The surface this nanobody covers, on a fungal rhodanese domain-containing protein, is mostly helical, with a few loop residues alongside. It mixes exposed leucine and isoleucine side chains with charged and polar ones.

Target: MAVRYILPDELASIIKSDRVPWKDYCVVDVRDDDWHGGNIKGAHNSPSHGFLLKVDELVKDTKHVPLVIFHCALSQVRGPKAARIYAETRSLLQAEGEDIPHEILILRGGFSDFQAKFRDDPQLVENWDAEVWAAEWAI

Starting nanobody: EVQLVESGGGLVQPGGSLTLSCAASGFTVGINDMLWYRQAPGKKRELVAFIDDDGKPDYMDSVKGRFTISRDNAKNSVYLQMNSLRAEDTAVYYCAALLESLPHLSWGQGTLVTVSS

Predicted structure:
Amino acid sequence: MAVRYILPDELASIIKSDRVPWKDYCVVDVRDDDWHGGNIKGAHNSPSHGFLLKVDELVKDTKHVPLVIFHCALSQVRGPKAARIYAETRSLLQAEGEDIPHEILILRGGFSDFQAKFRDDPQLVENWDAEVWAAEWAI
Amino acid sequence: EVQLVESGGGLVQPGGSLTLSCAASGFTVGINDMLWYRQAPGKKRELVAFIDDDGKPDYMDSVKGRFTISRDNAKNSVYLQMNSLRAEDTAVYYCAALLESLPHLSWGQGTLVTVSS
């Protein structure tokens, strides 16, 4: 199974299309205590702590979902790690002789880049909190 | 070359104990997630326990309280202490590593544990 990156604009196009969350695509946000300051509309939070303990259930729930997109805050560590764990677990749980087509994607730049581009668009970002993001330039 | 070599499997009676070992080479255990999986006859390979790169362990509910994962960074090794063994723990046990540089888990060859009267 190939794991590749998707750009914020590409994900935005998917979300704004006629594709249905949890049927045509699924966004998995693996942020932990840093799950704040907003989220991608429709994203499922599966925190990276304990992801290994929950990934079997996620695989079952997304068995027929052709696009599964992972991200964390920056998509440098936790997002790619979760995507690799998901890919291996999906292969281990796949029924003999069954090969359901899908893509496993990592959102380049994570939520940080996505919110910087799309924070004003309620179709893409929900619960955006200016106070969270304002703190970064106080330093 | 990444290698993982399990040892310590064998035949044990219900209620007994075994310690599995996993010797790693080609990478550093202490900075990567290390995992134990098992595969019972006729079943799919399933996670048992893991120890993350910070050394924090966690367990599937089926083994919590009975199994302990640990690591020895000086020996570049990971261990699974299995206590209060039950017939349903019979499986081939696999050591695995999640390496950031590789797209898949790295697997050992497996070691057989049989729990039988």

All structures and binding effects here are predictions from a model, not experimental results. Residues are numbered sequentially along each chain, without an antibody numbering scheme. Each trial makes one swap in the parent, the best design so far, which changes only when a swap is carried forward.

What happens with L98F in the binder's CDR3, where leucine rests against target K81 and I85?

Prediction: The swap is expected to reduce affinity. No reliable bound structure emerges, so the cause is uncertain, though the ring may fit poorly in this parent's loop.

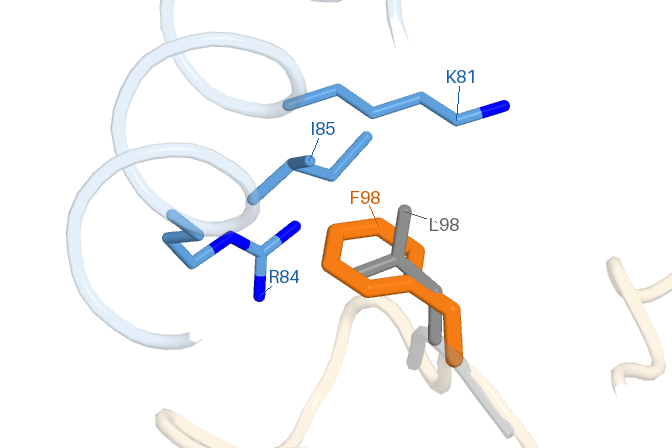
L98F beside target K81, R84 and I85, with the old side chain gray, the new one orange and target residues blue. These views use one predicted model apiece and draw its polar contacts as dashes; the text follows the consensus of the predictions, so the two can differ.

Next door, binder L99 only grazes target R84. How does L99K fare?

Prediction: Modelled affinity falls sharply. The model cannot place this variant with confidence; one possibility is that lysine's positive charge is unwelcome near the arginine.

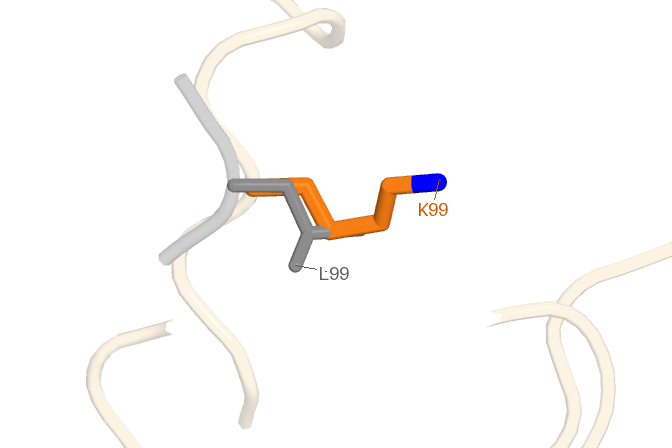
L99K, with no target residue close enough to draw.

In CDR1, binder D33 forms a salt bridge with target K81. What does D33Q do?

Prediction: By the model, this variant is far less likely to bind, and its position on the target is unclear. Glutamine can hydrogen bond but is neutral, which suggests the charge matters.

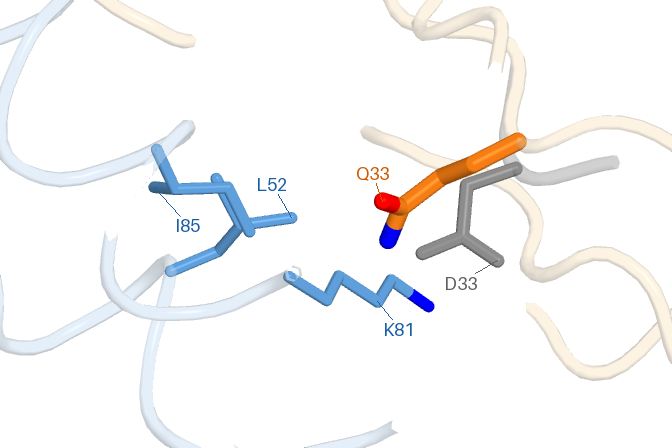
D33Q near target L52, K81 and I85.

And D33I, which puts a hydrophobic side chain in place of that partner for target K81?

Prediction: Expected affinity drops, again without a dependable structure. Isoleucine cannot form the salt bridge either, the likely cost.

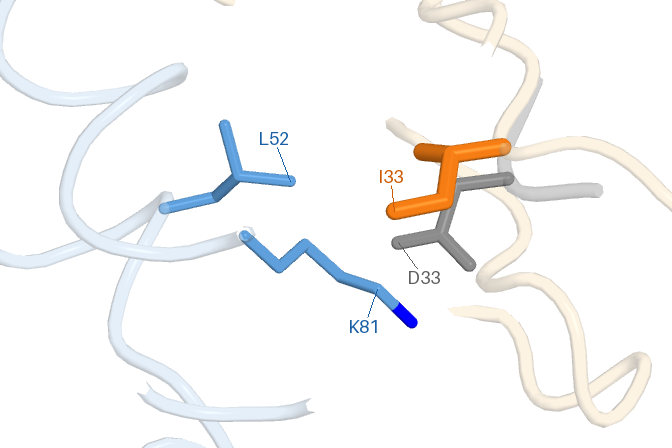
D33I with target L52 and K81.

What about L99I, which moves the branch point of the side chain that brushes target R84?

Prediction: This swap is expected to enhance affinity and is carried forward. Binder I99 and L102 both gain backbone hydrogen bonds to R84, although binder W107 loses contact with target E88. Branching nearer the backbone may favor a loop shape that suits the arginine.

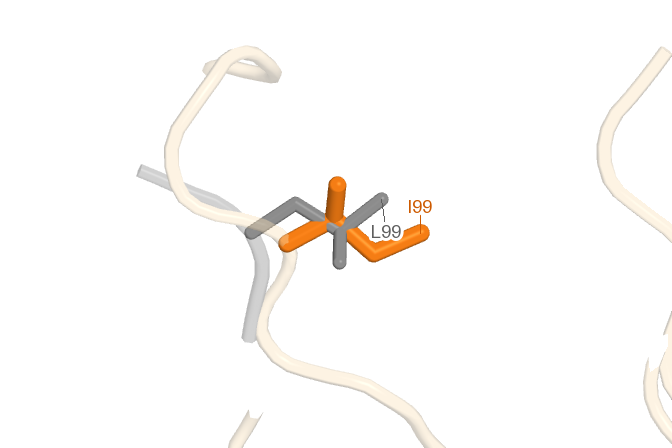
L99I, with no target residue within drawing range.

Binder L102 now meets target R84 through a backbone hydrogen bond. What comes of L102W?

Prediction: The change is predicted to be damaging. The hydrogen bond survives, so the contacts do not explain the loss.

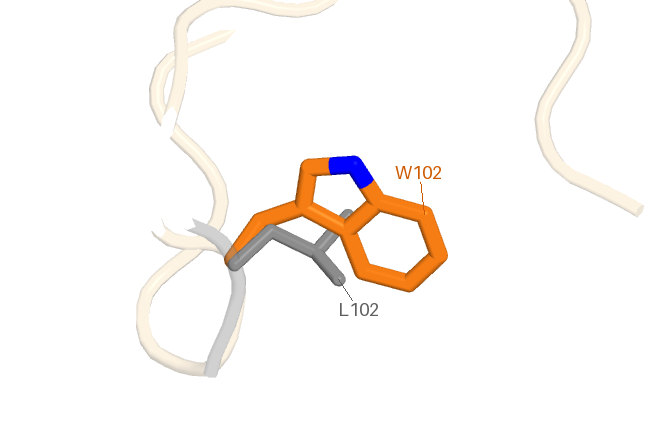
L102W, with no target residue near enough to appear.

In CDR2, binder D58 lies against target L53. What is the effect of D58M?

Prediction: Computed affinity rises, and D58M joins the parent. Methionine keeps the L53 contact and reaches target H49, which binder K56 now also touches and hydrogen bonds to. A flexible, nonpolar chain probably suits the exposed leucine better than a carboxylate does.

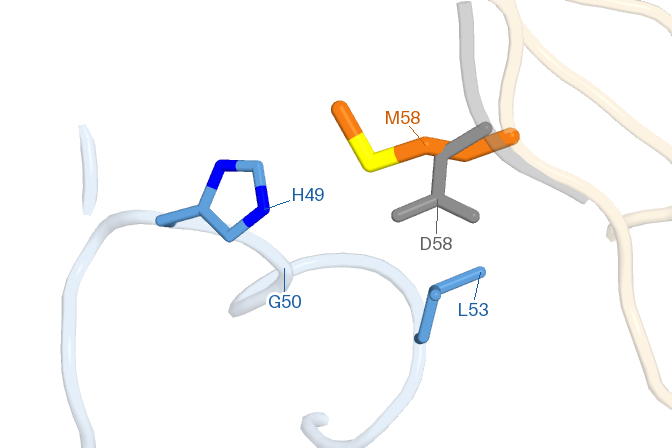
D58M among target H49, G50 and L53.

What if D33K reverses the binder's charge in the salt bridge to target K81?

Prediction: A large loss of affinity is expected, and no trustworthy complex results. Repulsion between lysines may contribute, but the failing shared by all three replacements is probably the missing negative charge.

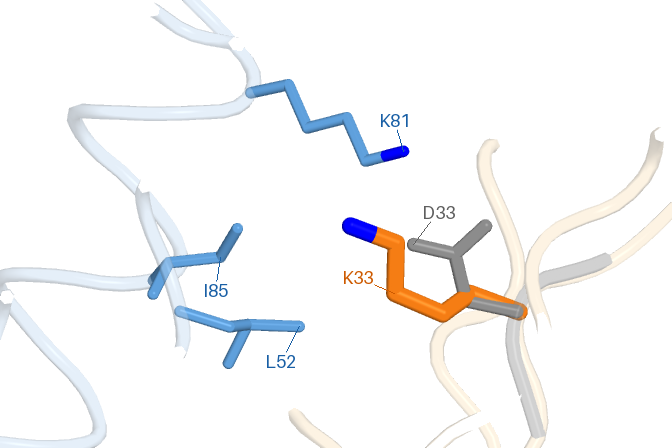
D33K laid onto the parent's pose, with target L52, K81 and I85.

Binder L105, in CDR3, sits against target E88 and makes a backbone hydrogen bond to it. How does L105F compare?

Prediction: Phenylalanine is predicted to be advantageous and is kept. It retains those contacts and adds target I85. Binder W107 regains its packing and hydrogen bond with E88, while binder H104 loses its hydrogen bond there. The broader ring plausibly covers more of the helix's nonpolar surface.

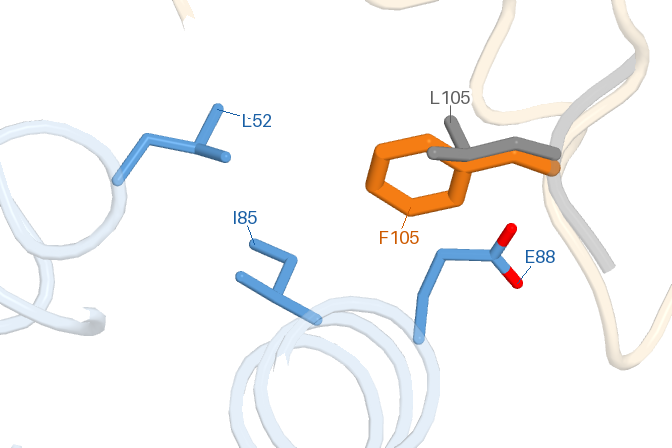
L105F beside target L52, I85 and E88.

What follows when F105T trades that ring, lying on target I85 and E88, for a small polar side chain?

Prediction: Modelled affinity falls steeply. Threonine keeps the backbone bond and adds a hydrogen bond to E88, but the ring's packing disappears. Binder Y37, L98 and E100 also lose contacts with target L92, K81 and R84, respectively, while binder H104 gains a backbone bond to R84. The new hydrogen bonds apparently cannot repay these losses.

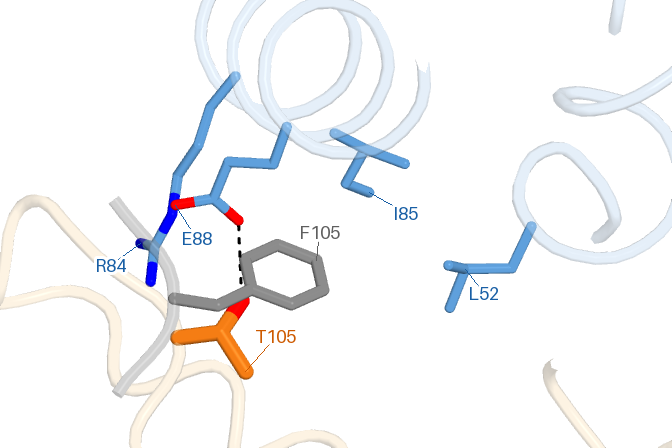
F105T with target L52, R84, I85 and E88.

Binder P103 in CDR3 has only glancing contact with target R84. Where does P103Y lead?

Prediction: Expected affinity is about the same, so proline stays. Tyrosine touches target V3 and R84 and makes a backbone hydrogen bond to R84, while binder E100 loses its own. Gain and loss may cancel.

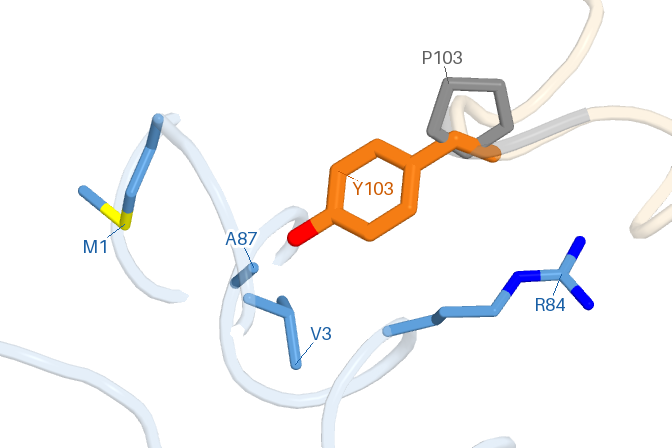
P103Y near target M1, V3, R84 and A87.

How about K56R in CDR2, where the binder's lysine leans on target H49 and hydrogen bonds to it?

Prediction: Arginine is predicted to be tolerated, with no clear gain, and is not kept. It holds the packing without the hydrogen bond, suggesting that bond contributes little.

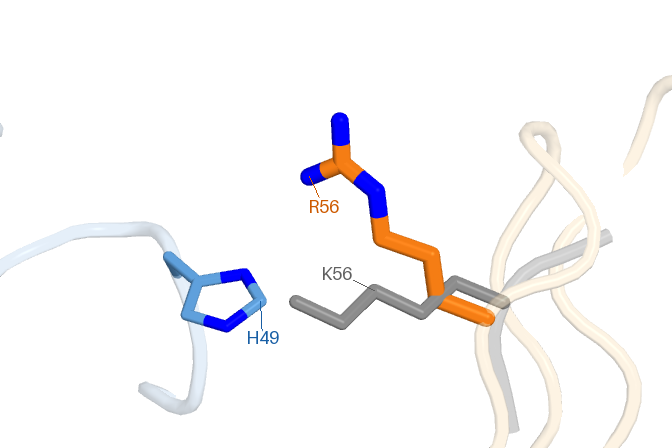
K56R next to target H49.

What does F105E do in place of the ring that covers target I85 and E88?

Prediction: Binding becomes much less likely, by the model, which settles on no reliable arrangement. As with threonine, lost nonpolar packing is a likely cause, perhaps compounded by repulsion from E88.

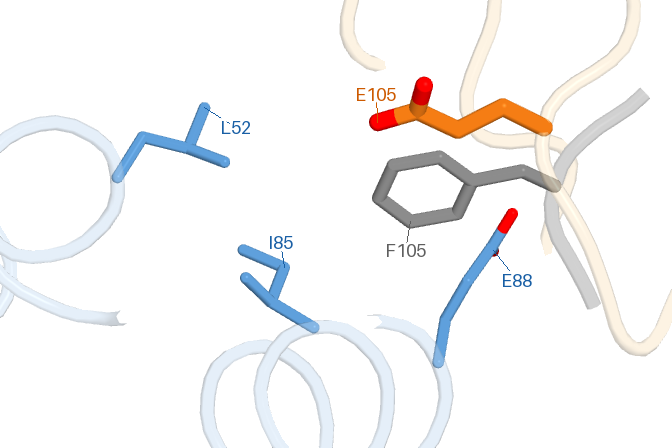
F105E alongside target L52, I85 and E88.

Back at binder L102, with its backbone bond to target R84, what does L102H bring?

Prediction: Computed affinity hardly moves, and leucine remains. Histidine preserves the bond, though binder E100 loses its link to R84. A backbone contact may allow some freedom of side chain, with limits, as tryptophan suggests.

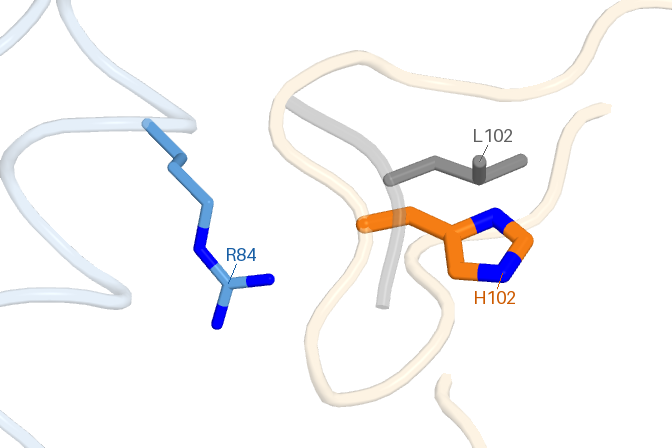
L102H with target R84.

How does L98F behave in the current parent, where the leucine touches target K81, R84 and I85?

Prediction: This time the swap is predicted to be neutral, and it is left out. The ring contacts K81 and R84 but not I85. Its earlier cost seems to depend on context, possibly the neighboring CDR3 residues that have since changed.

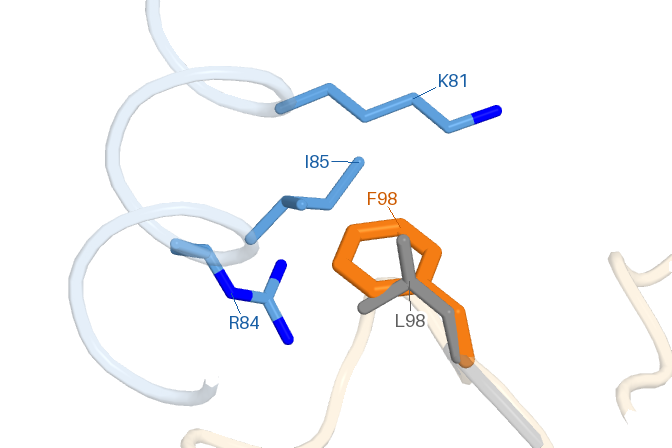
L98F among target K81, R84 and I85.

Binder L35 in CDR1 nestles against target L52. What is the result of L35H?

Prediction: Histidine is expected to reduce affinity. It still touches L52, but binder L98, E100 and F105 lose contacts with target K81, R84 and I85, respectively, as binder H104 picks up E88. A polar ring here may unsettle how CDR3 sits.

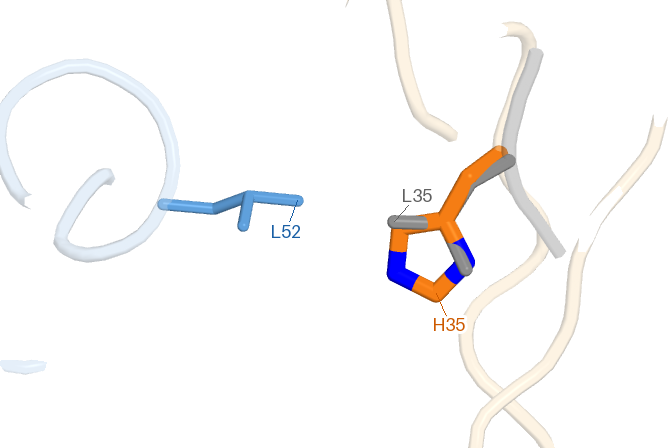
L35H beside target L52.

And Y59W, at a binder CDR2 position that just skims target L53?

Prediction: Modelled affinity is essentially unchanged, and the parent stands. Tryptophan makes equally slight contact, so its extra surface probably goes unused.

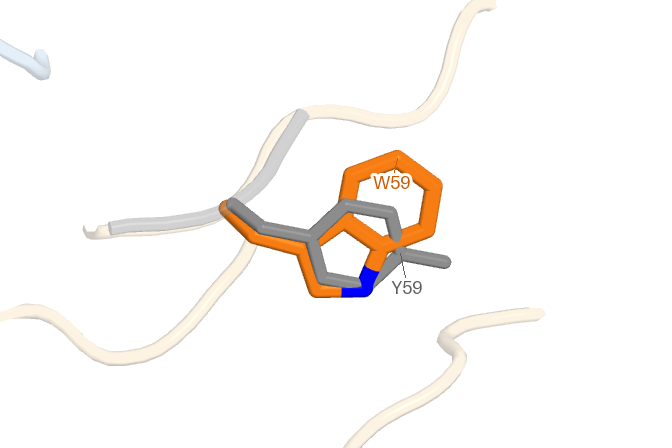
Y59W, with no target residue close enough to show.

The best design of the series is I99, M58 and F105 on the starting sequence, or D58M+L99I+L105F. Its predicted affinity is far better than that of the start, and its interface is modelled with confidence.

Final nanobody: EVQLVESGGGLVQPGGSLTLSCAASGFTVGINDMLWYRQAPGKKRELVAFIDDDGKPMYMDSVKGRFTISRDNAKNSVYLQMNSLRAEDTAVYYCAALIESLPHFSWGQGTLVTVSS

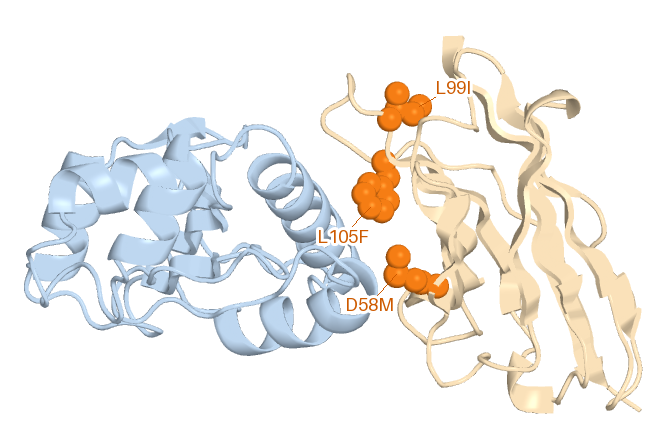
The final complex, with the target pale blue, the binder pale orange and the side chains that differ from the start as orange spheres.

So what does this target want? The predictions favor nonpolar cover for its exposed hydrophobic residues: methionine at binder position 58 against target H49 and L53, phenylalanine at 105 against target I85 and E88, and leucine at 35 against target L52. Binder L98 also lies along the helix, where a ring brings no benefit. Binder L47, F50 and M60 add cover over target L52 and L53, and framework Y37, K44, R45 and W107 meet target L92 and L93, though none of these is varied here.

Among polar contacts, the predictions favor aspartate at binder position 33, opposite target K81, and a CDR3 that makes backbone hydrogen bonds to target R84, apparently helped by isoleucine at 99. Binder positions 56, 59 and 103 accept the swaps tried without gain. The changes to avoid, by the model, are removing or reversing the charge at 33, lysine at 99, tryptophan at 102, histidine at 35, and a small polar or acidic side chain at 105.